Researcher: The target is a bacterial protein listed as calpastatin: MTADHLSERFVEMQTLTYAPALAEIRRGKKVTHWMWWIFPQLAGLGQSSTSRQFALQSLDEAQAYFSHPVLGPRYIECVTALQDLATNDPIAVFDTLDAMKLHSSLTLFEAATAHPLITAALNRWFGGARDQKTVELLKAKSPRRVRPSETNEPKG

The starting design is a 93-residue minibinder: MSARALRRRYRRQLRHGRRLKRRALRRGLSTAEFARLYWRELERESREEPAALAAAGSSDALSPDEEADFLMRLYREVMREFRRELRARRRRQ

Structure prediction before any mutation:
Amino acid sequence: MTADHLSERFVEMQTLTYAPALAEIRRGKKVTHWMWWIFPQLAGLGQSSTSRQFALQSLDEAQAYFSHPVLGPRYIECVTALQDLATNDPIAVFDTLDAMKLHSSLTLFEAATAHPLITAALNRWFGGARDQKTVELLKAKSPRRVRPSETNEPKG
Amino acid sequence: MSARALRRRYRRQLRHGRRLKRRALRRGLSTAEFARLYWRELERESREEPAALAAAGSSDALSPDEEADFLMRLYREVMREFRRELRARRRRQ
Repeated sequence: MTADHLSERFVEMQTLTYAPALAEIRRGKKVTHWMWWIFPQLAGLGQSSTSRQFALQSLDEAQAYFSHPVLGPRYIECVTALQDLATNDPIAVFDTLDAMKLHSSLTLFEAATAHPLITAALNRWFGGARDQKTVELLKAKSPRRVRPSETNEPKG
Repeated sequence: MSARALRRRYRRQLRHGRRLKRRALRRGLSTAEFARLYWRELERESREEPAALAAAGSSDALSPDEEADFLMRLYREVMREFRRELRARRRRQ
């Protein structure tokens, strides 16, 4: 998937929703609809056509998203805003379903980027737990999960 | 919400979106300007729908994910029409 296709749909929806999304995060309560394109998830977690439209297919796509000159800085700005809140209760800010989306998104982007702010957010908001469904899906999507010559080195 | 009620809501909101589209085309709004106006209207209608359902004696609200998907379906349909009509108007001008 090319960066142009990736950025078009996210940038379009963020042009409409980023300012209110950031304000809602800073106020500690999400009230409008923006979760899928502000905190994207790995493919395979959502069932709707919209969740599939904004799903990232791989670590490579998450890396491309984070490297984007608009999308990456915005992701970090949103995580910074979370860390600035007095609360660390994701259900109070996002409700149950969107708290799960936040958890899966942070897990994906930590895996893709190793960014220490994202690790800190996982620690503060989720007790350091990674979203295991995301972890399992990432393992299943890896084309290098088993390589005979690389992974089957038999002698120690 | 029943499938029939959801189709009625969709048709009602689609008619309203189309009225906004026609007004935006007459006003000469850009795609970006109309998109912002229309998404704001979709969010307003979404916030007001639970009260309208209660007033009509219905309580069958969509889940948060179903609601967001519903808004996206309306948005995509109306924006596709806006872009098509804007191209047609600009070719004539």

How does it sit?

Modeller: Every structure and outcome here is computed, and none reflects a measured affinity. The binder uses its second and third helices. Its Trp39, Met72 and Tyr75 cover a hydrophobic patch around target Met13, Leu16 and Trp37, while its Glu43, Asp65, Asp69 and Arg83 make polar contacts.

Researcher: Binder Glu43, on helix 2, lies against target Thr32 and His33, hydrogen-bonding to the histidine's backbone and side chain. What does E43I do?

Modeller: It gives a large predicted loss, with no reliable placement of the binder. Isoleucine's side chain cannot form either bond, which probably matters.

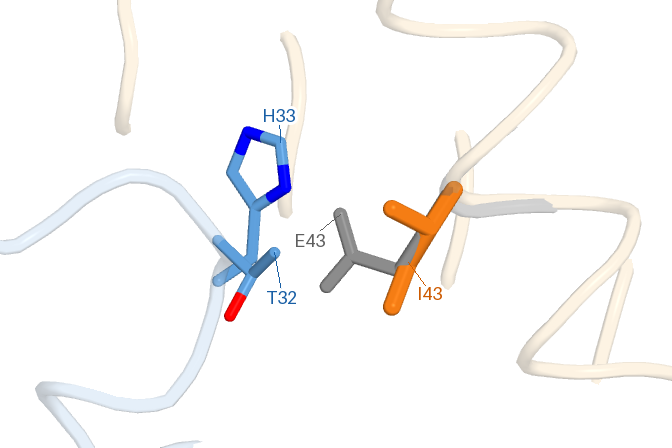
E43I overlaid on the earlier pose near target Thr32 and His33, with the old side chain gray, the new orange and target residues blue. Here and below, any dashes link polar atoms that lie close in one sampled model; the discussion ignores those that don't recur across predictions.

Researcher: What about E43S with E67Q? Binder Glu67, on helix 3, only grazes target His33.

Modeller: That variant is less likely to bind, by the model. Gln67 rests against His33, but Ser43 makes no lasting contact. Serine may be too short, though the changes are not separated.

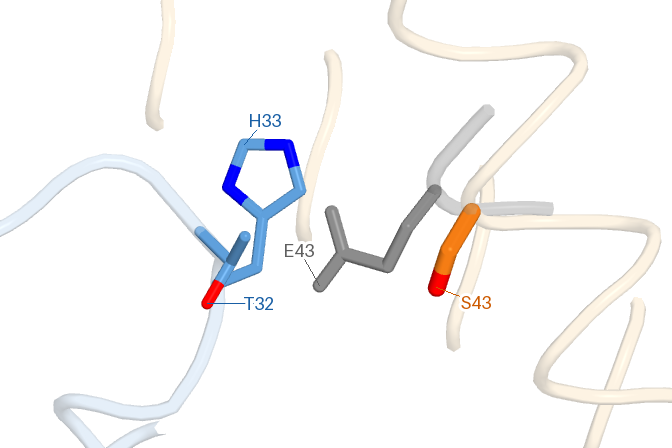
E43S beside target Thr32 and His33.

Researcher: On helix 3, binder Asp65 touches target Trp36 and Leu97 and forms a salt bridge with Lys101, near Asp98. Binder Asp69 meets target Ser48 and hydrogen-bonds to Ser49 and Thr50. How do D65E and D69K fare together?

Modeller: The predicted loss is large, and the pose is uncertain. Lysine cannot accept hydrogen bonds as aspartate does, but either change could be responsible.

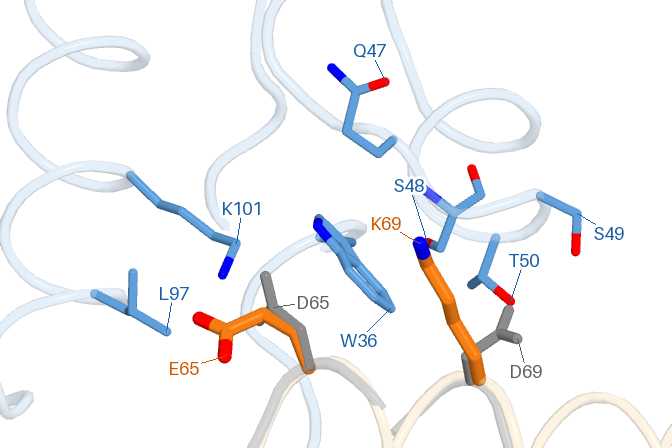
D65E and D69K overlaid on the earlier pose near target Trp36, Ser49, Thr50 and Lys101.

Researcher: Binder Arg36, on helix 2, leans on target Leu16. And R36Q?

Modeller: The prediction is essentially unchanged, so the baseline stays. Gln36 brushes target Thr15 and Leu16, suggesting that arginine's charge adds little here.

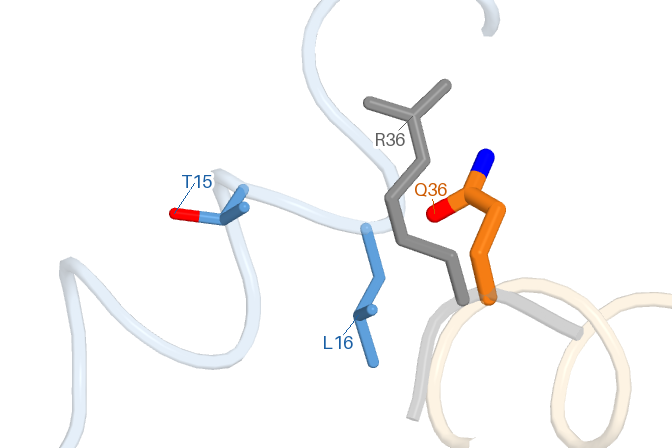
R36Q beside target Thr15 and Leu16.

Researcher: Binder Ala68, on helix 3, sits against target His33 and Trp36. What happens with A68D?

Modeller: It brings a predicted gain and becomes the baseline. Asp68 stays against Trp36 and adds a hydrogen bond, plausibly helping because the indole NH suits a carboxylate. Binder Pro64 now touches target Leu97, and binder Asp65 is no longer close to the like charge of target Asp98.

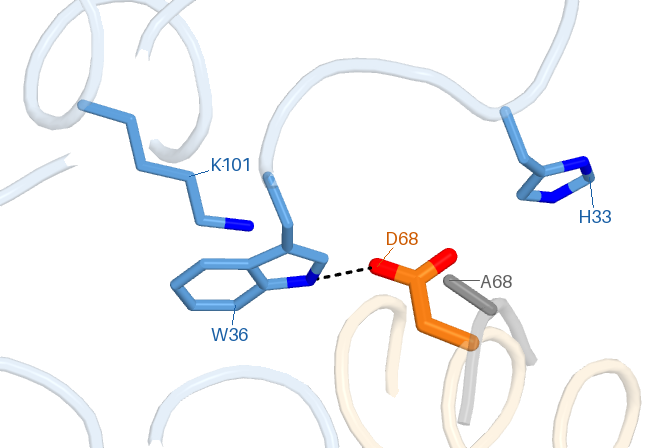
A68D among target His33, Trp36 and Lys101.

Researcher: Binder Glu43 still has both bonds to target His33. What does E43I do on this baseline?

Modeller: The model makes it less likely to bind. Ile43 touches target Thr32 and His33 without hydrogen bonds, and a new bond from binder Asp68 to His33 apparently does not compensate.

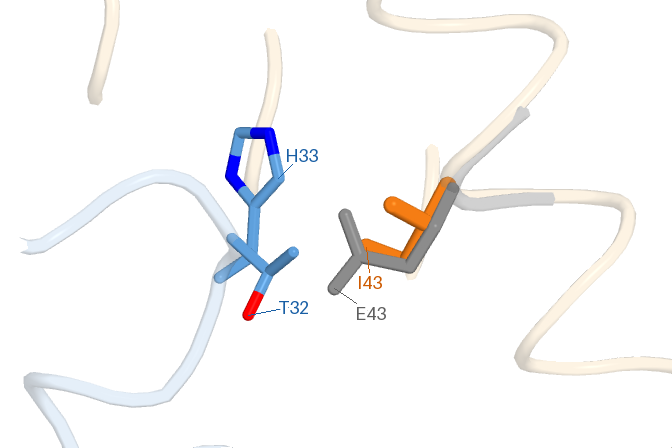
E43I beside target Thr32 and His33.

Researcher: Binder Ala35 skims target Leu16, where binder Arg36 also rests. What about A35E with R36Q?

Modeller: A large predicted loss follows. Gln36 hardly reaches Leu16, and Glu35 lies near target Glu12. Since R36Q alone was neutral earlier, repulsion between the glutamates is the likely cause.

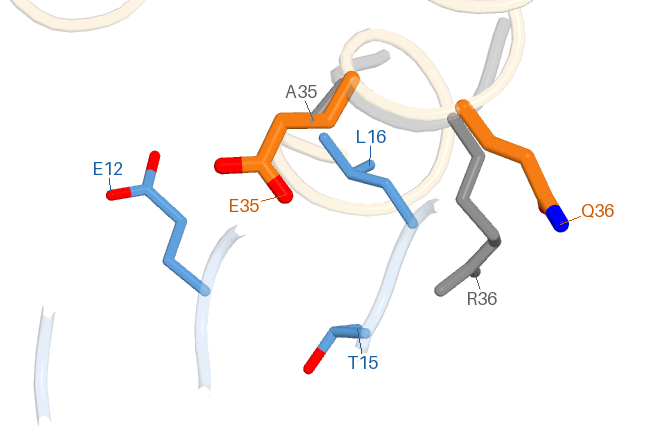
A35E and R36Q near target Glu12, Thr15 and Leu16.

Researcher: And R36W, at that same contact with target Leu16?

Modeller: The prediction stays level, and the change is not kept. The new tryptophan also lies on Leu16, so extra bulk seems to offer little.

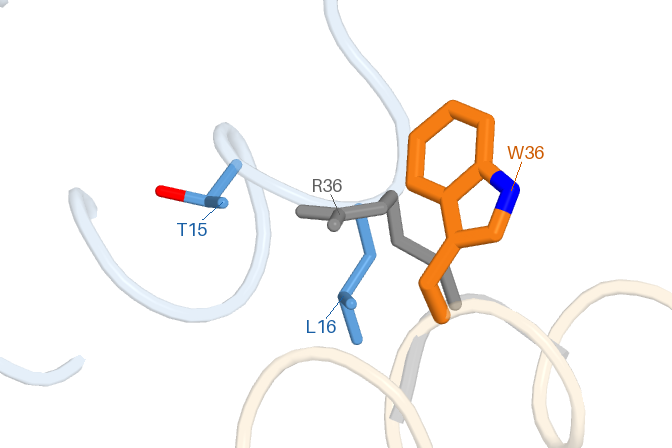
R36W beside target Thr15 and Leu16.

Researcher: Suppose A35S comes with D65E. Binder Ala35 skims target Leu16, while binder Asp65 touches target Trp36 and pairs with Lys101.

Modeller: That variant is far less likely to bind, by the model. Both new residues keep those contacts, but binder Asp68 switches its hydrogen bond from target Trp36 to His33. The longer glutamate may disturb its neighbour, although Ser35 cannot be ruled out.

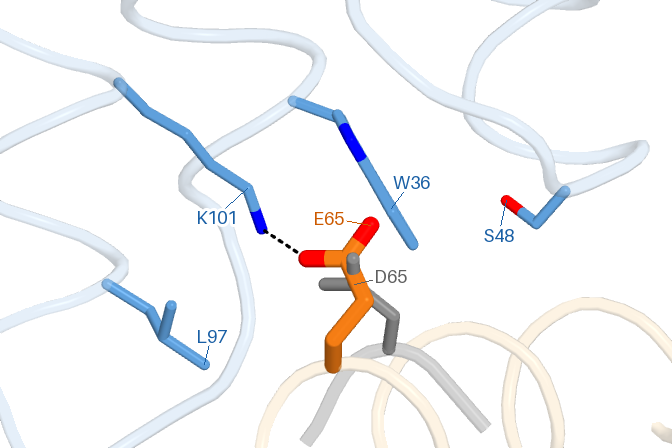
D65E among target Trp36, Ser48, Leu97 and Lys101.

Researcher: What if D65Y alone replaces that partner of target Lys101?

Modeller: The result is a large predicted loss. Tyr65 still touches target Trp36, and binder Asp69 gains packing against target Thr50, but the salt bridge is gone. Charge probably matters here, though the glutamate variant suggests geometry does too.

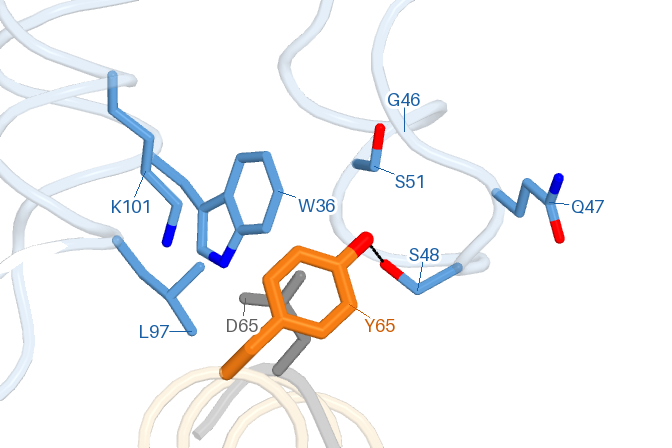
D65Y near target Trp36, Ser48, Leu97 and Lys101.

Researcher: How about E43D, shortening the binder acid that bonds twice to target His33?

Modeller: It is a predicted loss. Asp43 keeps the contact with target Thr32 and the bond to His33's backbone, but misses its side chain. Making both bonds seems to take glutamate's reach.

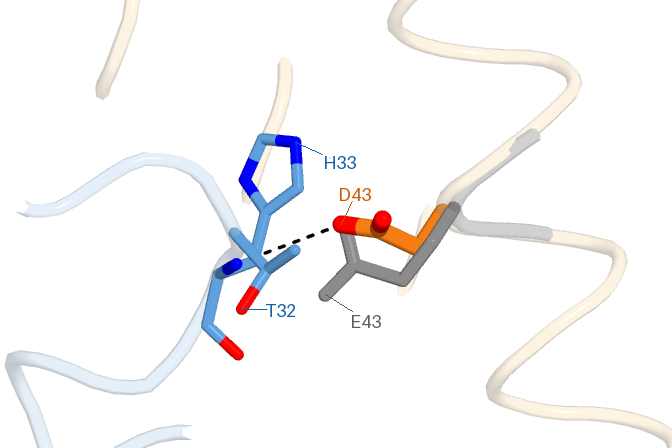
E43D beside target Thr32 and His33.

Researcher: Binder Phe82, on helix 3, has no persistent contact with the target. What does F82Y do?

Modeller: The prediction hardly moves, and the baseline stands. Tyr82 finds no regular partner either, which probably explains it.

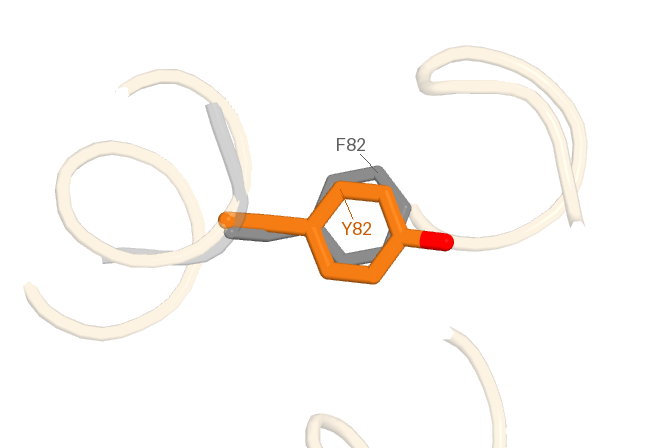
F82Y, with no target residue near enough to draw.

Researcher: Binder Tyr75, on helix 3, hydrogen-bonds to target Glu12 and covers Met13 and Leu16. What about Y75A together with A35Q, at the fringe of Leu16?

Modeller: By the model, binding is much less likely. Gln35 settles against Leu16, but Ala75 loses touch with the target, and binder Trp39 comes off Leu16. Removing the ring probably leaves a gap, though neither change is isolated.

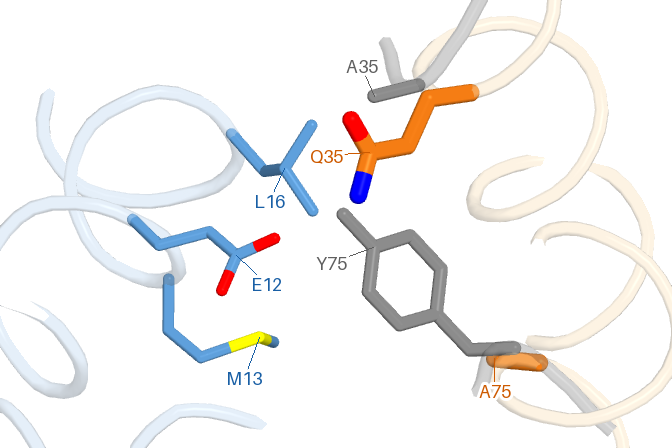
Y75A and A35Q near target Glu12, Met13 and Leu16.

Researcher: Binder Arg76, on helix 3, hydrogen-bonds to target Gln53, and binder Arg36 still leans on target Leu16. How does R36Q with R76D fare?

Modeller: The pair is more likely to bind, by the model, and both changes join the baseline. Asp76 forms a salt bridge with target Arg9, while Gln36 touches Leu16 and bonds to its backbone. Binder Asp69 gives up a bond to target Ser49's side chain. R36Q's earlier neutrality points to the new charge pair, but R76D never appears alone.

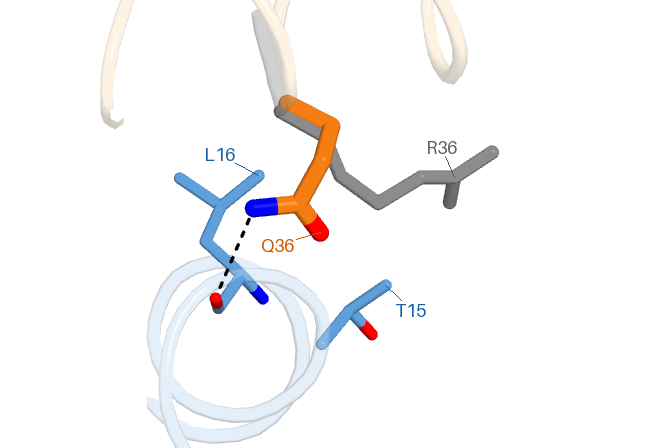
R36Q beside target Thr15 and Leu16.

Researcher: What about E43L with D76E, changing the binder's partners for target His33 and Arg9?

Modeller: Together they give a predicted loss. Leu43 touches target Thr32 and His33 without hydrogen bonds, and Glu76 trades Arg9 for a bond to target Gln53. Binder Gln36 and Asp69 also lose their bonds to the backbone of target Leu16 and Ser49, respectively. The missing polar contacts may explain it, and either change could contribute.

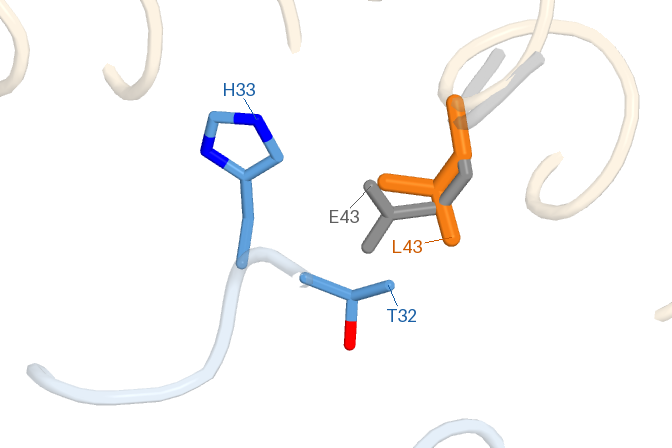
E43L beside target Thr32 and His33.

Researcher: And Y75H, where the binder's tyrosine spans target Glu12, Met13 and Leu16?

Modeller: The predicted loss is large. His75 only grazes Leu16, although binder Glu67 gains contact with target His33. The smaller, more polar ring apparently can neither cover the patch nor reach Glu12.

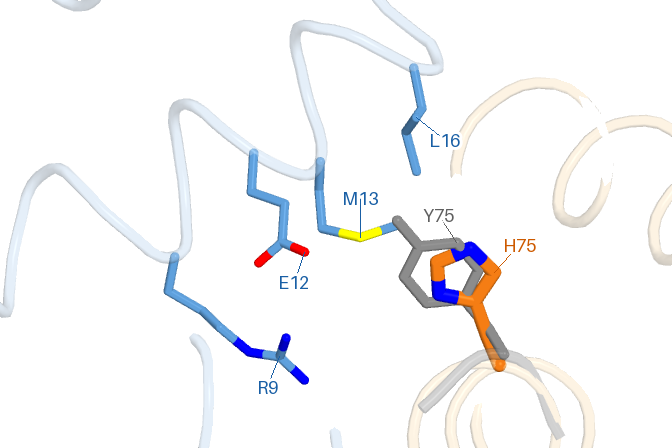
Y75H among target Arg9, Glu12, Met13 and Leu16.

Researcher: Binder Leu71, on helix 3, rests against target His33. What does L71F do?

Modeller: It leaves the design less likely to bind, by the model. Phe71 still meets His33, while binder Gln36 loses both its bond and its packing at target Leu16. The local contacts do not explain this, but the larger ring may shift the binder.

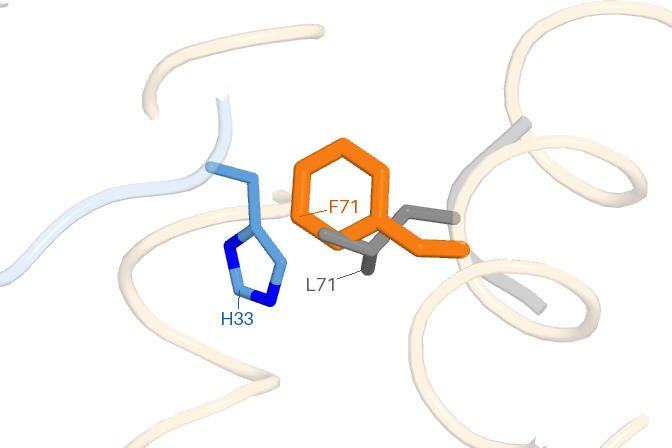
L71F beside target His33.

Researcher: Which design comes out best overall?

Modeller: The one carrying R36Q, A68D and R76D: MSARALRRRYRRQLRHGRRLKRRALRRGLSTAEFAQLYWRELERESREEPAALAAAGSSDALSPDEEDDFLMRLYDEVMREFRRELRARRRRQ

Its interface is confidently predicted, and by the model it is far more likely to bind than the starting design.

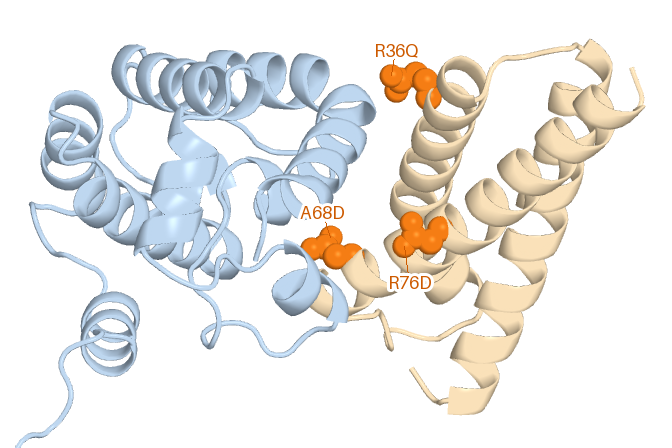
The final complex, with the target pale blue, the binder pale orange and side chains that differ from the start as orange spheres.

Researcher: So what does this target want from a binder?

Modeller: The predictions favor a hydrophobic centre bordered by well-placed acids. Binder Trp39, Met72 and Tyr75 cover the patch around target Met13, with the tyrosine also bonding to target Glu12. The case for Trp39 and Met72 rests on contacts alone, as does that for binder Arg83's salt bridge to Glu12.

Around that centre, they favor glutamate at binder position 43 for target His33, and aspartates at binder positions 65, 68, 69 and 76 for target Lys101, Trp36, the Ser49 and Thr50 pair, and Arg9, respectively. The outcomes at 69 and 76 come only from paired changes. Binder positions 36 and 82 tolerate the replacements tried.

On the binder, the predictions argue against a shorter or hydrophobic side chain at 43, a smaller one at 75, phenylalanine in place of Leu71, replacing Asp65, and probably an acid at 35, where it would face target Glu12.